The target was the bacterial small ribosomal subunit protein uS9.

Target sequence: MAKTDQKTGEALGTGRRKSSVARVRVKEGSGKITVNGKAFDAFFVNEQDRRAVLDTFDAVGAREKLDTRIVVSGGGVTGQSGACRMGLARALVNMDTEYFAALRDGGFLTRDSRMKERKKPGLHGARRGTQFSKR

Starting binder sequence: QEILTEEEKEMYRKKIEQTKINISLAYEMLSEVLESDDDDEDKEEDIRVINQFFSLFYRLLDKYKRLVAQ

Predicted starting complex, target first:
């Protein structure tokens, strides 16, 4: 039913971000993550790119419970990180659909919803009123 | 097919309810994507992914309902 590799027991997910494509395989394990045959930290040297992928694991509390193997190609490193994030989220849903709610709530299954991030300039200021407490 | 125990039927009934919740959440995701300011190309990718989740969840729902009904 869910996409799994019957020979290895891995759950499968594919993610795309612009011209980047990531094929993600997850199975029960000890937290090992490889990307294109390299250690995760060696492949994604930028903290933001690593965080984008690691936050997906943390959303379902599975950071140290899964072994993950990623093959990614195309685009730049940041696009590849986004593809990995989406491919991982899809693989996790295929592994256990109970993960869907948490991954949806965290925004891992679609683009960053902060597209409405254009807060009005100056809205950041204090505003609790400058009233005298003596009254 | 073998006759399910009441315990097994109750397990699948819980899976049915979870799957219904997931479908409801997928509809909310779709609404959010359709109302966003994103480029059409970005929306199309998100919609494609959401439709794949719908396909998965409806297939599971049908499977679980059949198992409970025997």
């Amino acid at each position: 039913m869910a996409k799994t590799d019957q020979k290895t027991g891995e759950a499968l997910g594919t993610g795309r971000r612009k011209s980047s494509v990531a094929r993600v395989r997850v199975k029960e394990g000890s937290g090992k993550i490889t990307v294109n045959g390299k250690a995760f930290d060696a492949f994604f040297v930028n903290e933001q790119d690593r965080r984008a992928v690691l936050d997906t694991f943390d959303a379902v509390g599975a950071r140290e419970k899964l072994d993950t193997r990623i093959v990614v190609s195309g685009g730049g490193v940041t696009g590849q990180s986004g593809a990995c994030r989406m491919g991982l989220a899809r693989a996790l849903v295929n592994m256990d659909t109970e993960y869907f709610a948490a991954l949806r709530d965290g925004g891992f299954l679609t683009r960053d919803s902060r597209m409405k991030e254009r807060k009005k300039p100056g809205l950041h200021g204090a505003r609790r009123g400058t009233q005298f407490s003596k009254r | 097919q073998e006759i399910l125990t009441e315990e097994e039927k109750e397990m699948y009934r819980k899976k049915i309810e979870q799957t219904k919740i997931n479908i409801s959440l997928a509809y909310e995701m779709l609404s959010e994507v359709l109302e966003s300011d994103d480029d059409d190309e970005d929306k199309e990718e998100d919609i494609r992914v959401i439709n794949q989740f719908f396909s998965l969840f409806y297939r599971l729902l049908d499977k679980y309902k059949r198992l409970v009904a025997q």

Every structure and binding outcome described here was predicted by computation, and none was measured.

The first variant, R59Y, changed an arginine in the binder's second helix that lay against M1 of the target. The mutation was predicted to be neutral, and the starting design remained the baseline. The pose shifted, but tyrosine still rested on M1, suggesting that this contact had no particular need for a positive charge.

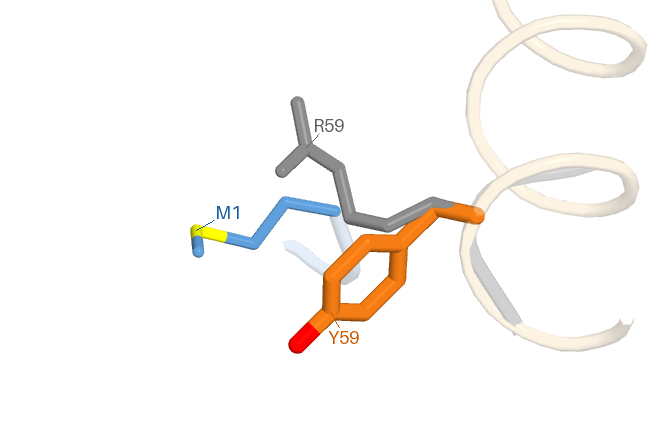
R59Y near target M1, with the old binder laid onto the new pose, the old side chain in gray, the new one in orange and target residues in blue. Throughout, dashed lines are the polar contacts of just the one model drawn; the text goes by what most predictions agree on, which may be fewer bonds.

D42Y, also in the second helix, replaced an aspartate that packed against target R111 and formed a salt bridge with it. The result was a predicted gain, and this variant became the baseline. Y42 kept the packing on R111 and added a hydrogen bond to the target backbone at K18. In the shifted pose, binder K15 paired with target E98, and binder E45 with target R16 and R90, while the binder's D46, Q52 and F53 lost their contacts with T110, R90 and L109, respectively. The longer side chain probably provided an anchor on the K18 loop, although the new salt bridges may have shared in the benefit.

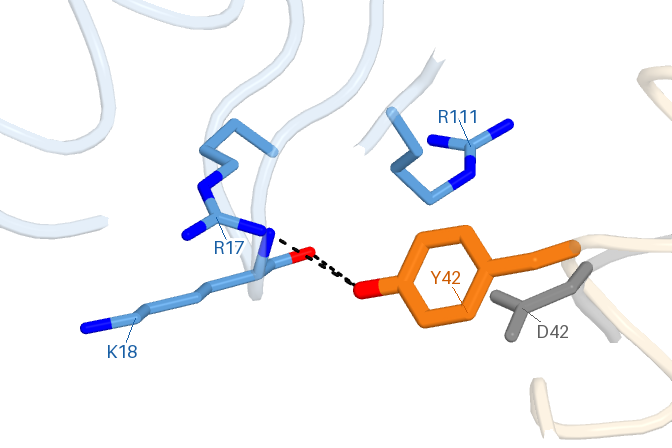
D42Y with target residues R17, K18 and R111.

In the binder's first helix, L34K put a lysine in place of a leucine that had no stable contact with the target. The calculation disfavored it. Lysine found no partner either, but the salt bridge between binder D46 and target R111 disappeared. The cause was presumably indirect, perhaps altered helix packing or added positive charge near a basic target surface.

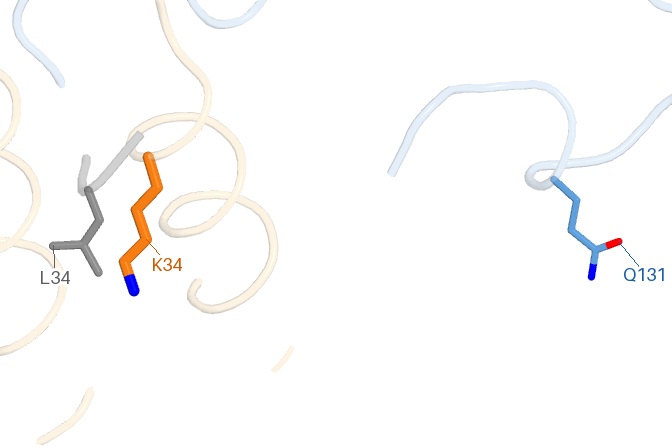
L34K with target residue Q131.

Binder Q18, in the first helix, only grazed target A101 before the mutation Q18R. This variant was inferior by the score. The arginine packed against target E98 and formed a salt bridge with it, but binder K15 lost its own bridge to that glutamate. The pose moved, restoring several contacts of the starting design while breaking the links from binder Y42 to target K18 and from binder E45 to target R16. The new ion pair seems to have displaced an existing one at the expense of contacts further away.

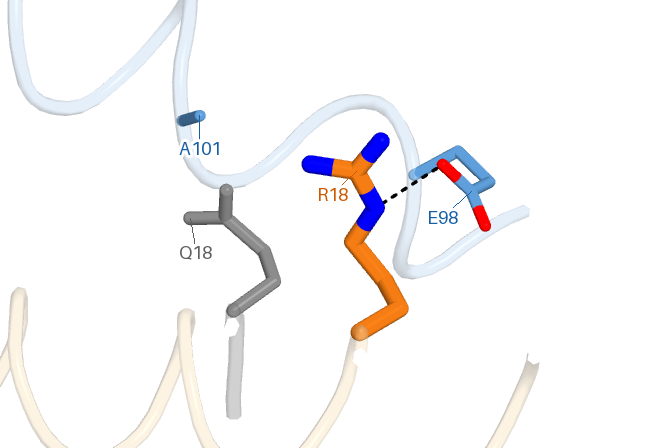
Q18R with target residues E98 and A101.

E45K reversed the charge of a second-helix glutamate that packed on target R16 and bridged to both R16 and R90. A predicted loss followed. K45 made no lasting contact, and the binder settled differently, picking up some packing elsewhere but losing the Y42 hydrogen bond and the K15 and D46 bridges to target E98 and R90. A lysine facing these arginines would be repelled where the glutamate had been attracted, which was the likely reason.

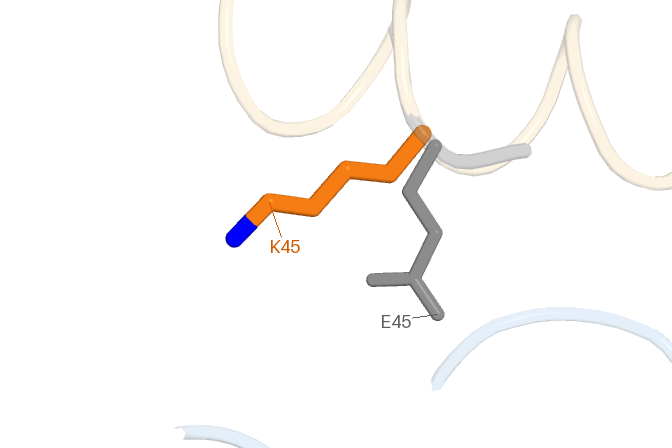
E45K, with the old binder laid onto the new pose and no target residue near enough to be drawn.

The variant F53D substituted aspartate for a second-helix phenylalanine that sat against target R90, V93 and F100. It was predicted to be deleterious. D53 still touched F100 and formed a salt bridge with R90, but binder E45 and D46 both lost their bridges to that arginine, and the Y42 hydrogen bond broke as the pose shifted. The new carboxylate may have competed for R90 while also bringing a charge against a nonpolar patch.

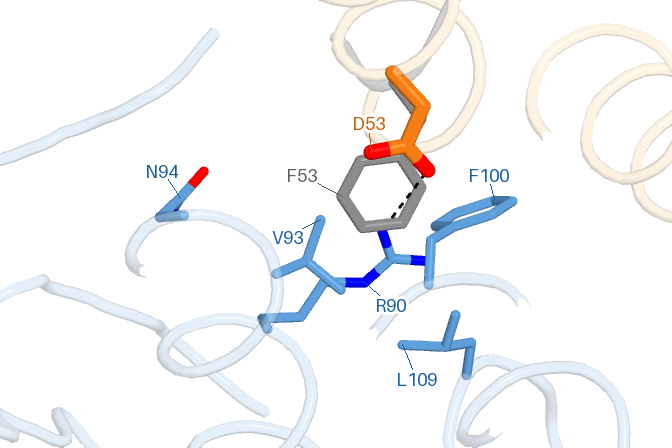
F53D with target residues R90, V93, N94, F100 and L109.

A26S added a hydroxyl to a first-helix alanine in light contact with target F100. The calculation strongly disfavored the change. Serine touched F100 just as lightly, but the pose shifted, trading the binder's D46 bridge to R111 and L60 packing on T97 for contacts from D46 to T110 and F53 to L109. Serine is a poorer helix former than alanine and may have been awkward beside an aromatic ring, though the contacts hardly explained so large an effect.

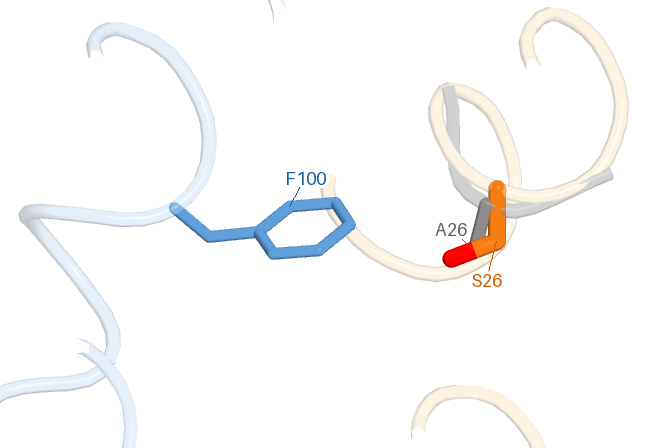
A26S with target residue F100.

With L56F, an aromatic ring took the place of a second-helix leucine that packed on target A2 and T97. This produced a large predicted loss. F56 kept both partners, while binder F53, a helical turn away, no longer packed on target R90. The bulkier ring may have crowded its neighbor, but that small rearrangement was an incomplete explanation for the penalty.

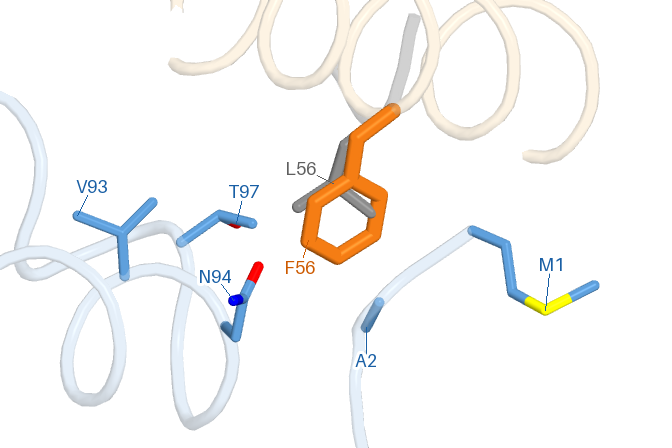
L56F with target residues M1, A2, V93, N94 and T97.

Y42N shortened the binder tyrosine that packed on target R111 and hydrogen-bonded to the K18 backbone. By the score, it was inferior to the baseline. Asparagine made a hydrogen bond to R111 but none to K18. The pose shifted, some starting contacts of binder D46 and Q52 returned, and the K15 and E45 salt bridges that had arrived with tyrosine were lost. Like the original aspartate, asparagine was probably too short to reach the K18 backbone.

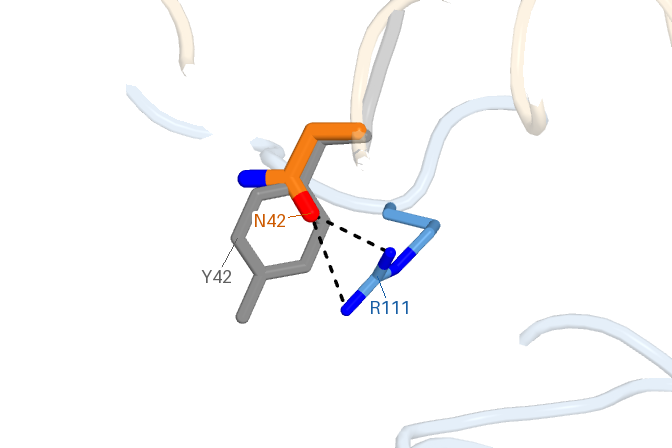
Y42N with target residue R111, the old binder laid onto the new pose.

F53N put an amide in place of the binder ring that lay on target R90, V93 and F100. The calculation showed essentially no difference, and F53 was retained. Asparagine only brushed V93, N94 and F100, yet the rest of the interface held. The ring was thus apparently dispensable, and since asparagine and aspartate are nearly the same size, the earlier penalty for F53D more likely came from its charge than from lost packing.

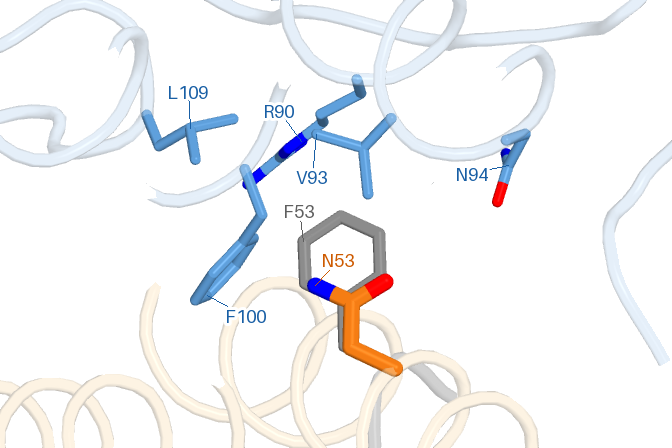
F53N with target residues R90, V93, N94, F100 and L109.

In the first helix, M29L exchanged a binder methionine that packed against target F100, R104 and L109 for leucine. The mutation was predicted to be beneficial and joined D42Y in the baseline. Leucine touched the same residues, so no new partner accounted for the gain. Its branched, less flexible side chain may have fitted this largely nonpolar site more snugly, with less freedom to lose on binding.

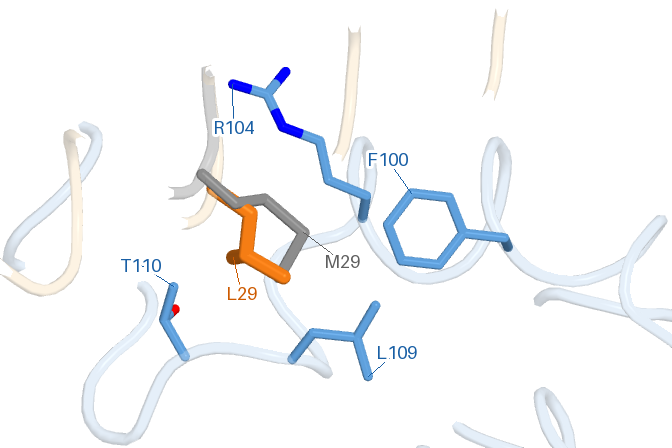
M29L with target residues F100, R104, L109 and T110.

D37L altered the loop between the binder's first and second helices, at an aspartate with no persistent target contact. The variant was far inferior by the score. It could not be placed on the target with confidence, so there were no reliable contacts to interpret. Aspartate often stabilizes turns, and a leucine might have disturbed the loop or weakened its general attraction to the basic target.

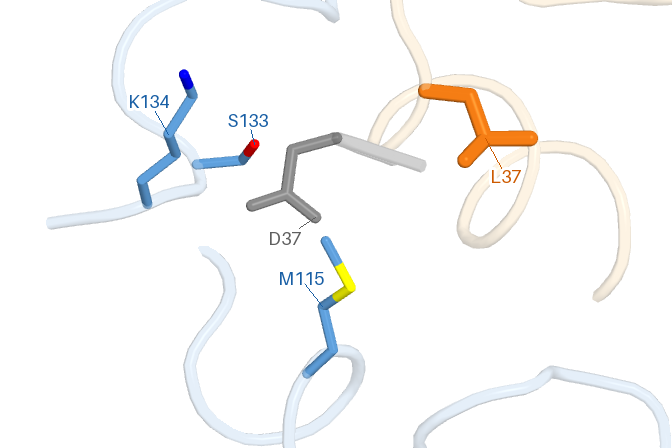
D37L laid onto the earlier design's pose, with target residues M115, S133 and K134.

Y42F removed only the hydroxyl from the binder tyrosine, which now packed on target K18 and R111 and still hydrogen-bonded to the K18 backbone. The predicted loss was large, and the calculation no longer settled on a trustworthy pose. This pointed to the hydroxyl, the presumed hydrogen-bonding group, as central to the tyrosine's value. Aspartate and asparagine had at least offered R111 a polar partner, whereas a bare ring offered none to either R111 or K18.

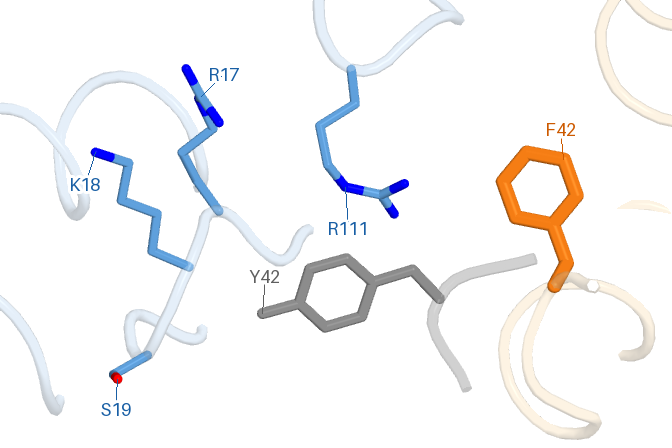
Y42F laid onto the earlier design's pose, with target residues R17, K18, S19 and R111.

R59M introduced methionine at the binder arginine that rested on target M1. It was predicted to be neutral, so arginine stayed. M59 had no consistent contact with the target. With arginine, tyrosine and methionine all faring similarly, packing from this position onto the target's N-terminus appeared to contribute little.

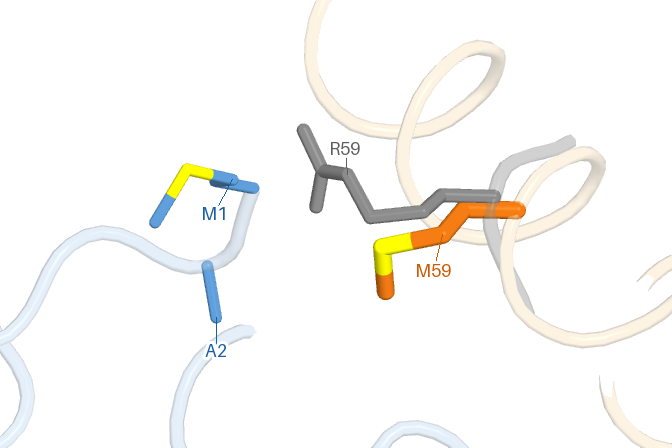
R59M with target residues M1 and A2.

The mutation S36M fell in the binder's loop, on a serine that did not regularly touch the target. It was predicted to be strongly deleterious. No convincing binding pose emerged, leaving the cause uncertain. A small polar residue may have been needed to end the first helix and shape the turn, a role for which methionine is poorly suited.

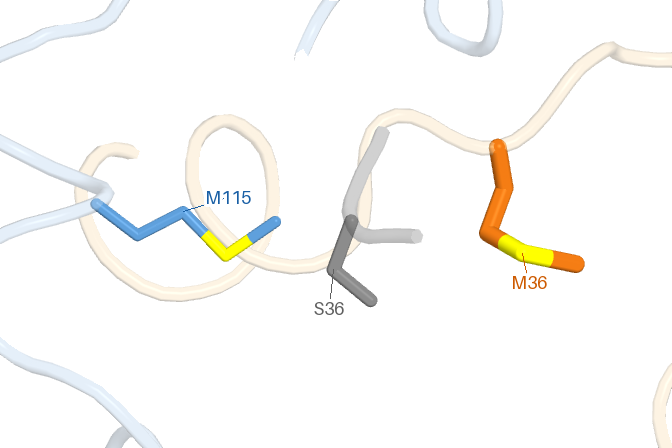
S36M laid onto the earlier design's pose, with target residue M115.

D38W placed tryptophan at a binder loop aspartate that formed a salt bridge with target R111. This variant was heavily disfavored by the calculation. The indole packed on target D112 and R114 instead, and the pose shifted. Some contacts of the starting design returned, but binder L29 came away from F100 and L109, and binder K15 from E98. The new packing probably could not repay the loss of the ion pair and the disruption along the first helix.

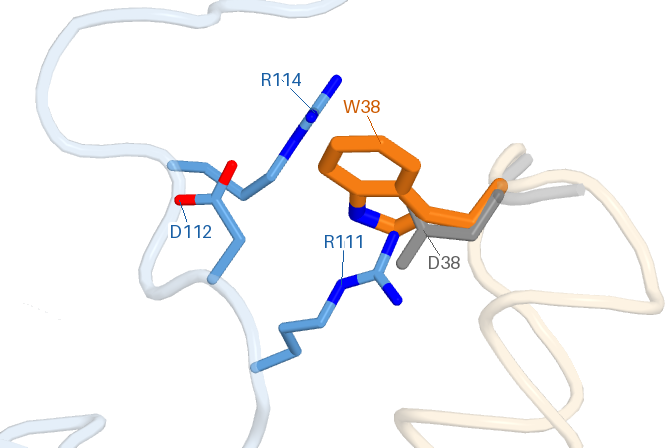
D38W with target residues R111, D112 and R114, the old binder laid onto the new pose.

E45D trimmed a methylene from the binder glutamate that packed on target R16 and paired with R16 and R90. There was neither a predicted gain nor a loss, and the baseline kept glutamate. Aspartate gave up the packing but preserved both salt bridges. Taken with E45K, this suggested that the negative charge mattered more than side-chain length.

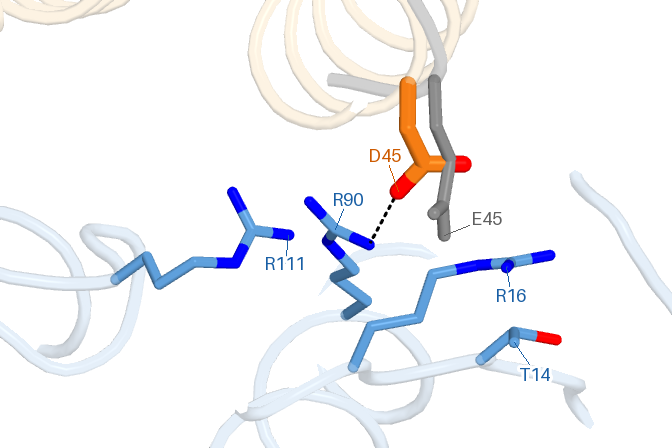
E45D with target residues T14, R16, R90 and R111.

L60Y enlarged a second-helix leucine of the binder that lay against target T97. The variant was markedly inferior by the score. The binder adopted a different pose, in which Y60 had no steady hold on the target. As at position 56, a rigid aromatic side chain may not have fitted where leucine met T97.

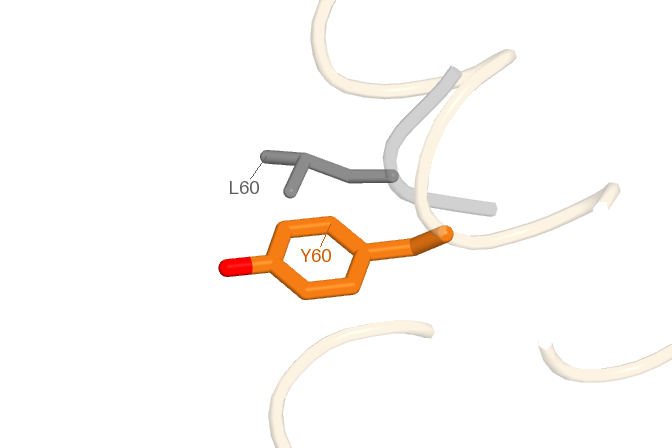
L60Y, with the old binder laid onto the new pose and no target residue within drawing range.

The best design overall was M29L/D42Y, a large predicted gain over the start, with a confidently modelled interface.

Final binder sequence: QEILTEEEKEMYRKKIEQTKINISLAYELLSEVLESDDDDEYKEEDIRVINQFFSLFYRLLDKYKRLVAQ

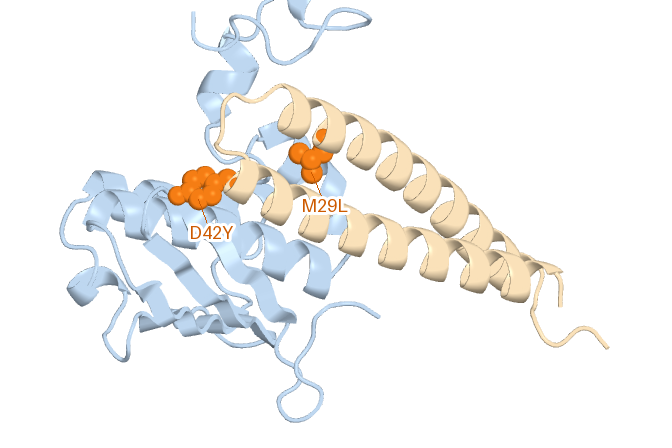
The final complex, with the target in pale blue, the binder in pale orange and the side chains that differ from the start as orange spheres.

For this target, the predictions favored a binder that fitted compact nonpolar side chains against the surface formed by V93, T97, F100 and L109, and met the neighboring arginines with acids. On the binder, that meant leucine over methionine at 29, alanine over serine at 26, and leucines rather than aromatics at 56 and 60. Binder L25 and F57 also packed on this surface, and N22 hydrogen-bonded to the backbone of target T97, though these were not varied. Position 53 accepted phenylalanine or a neutral amide but not aspartate, and position 59 tolerated everything tried.

On the polar side, the calculation favored tyrosine at binder position 42, with the length and the hydroxyl to reach the target's K18 backbone while lying on R111. It also preferred either acid at 45, facing target R16 and R90, and aspartate at 38, facing R111. The untested binder residues D46, paired with R90 and R111, E28 and E32, paired with R104, and K15, paired with E98, completed the modelled charge network. The changes to avoid were positive charge at 34 or 45, new charges at 18 or 53 that competed for already paired target residues, and large hydrophobic side chains in the binder's loop at 36 to 38, even where the original residue had no steady contact with the target.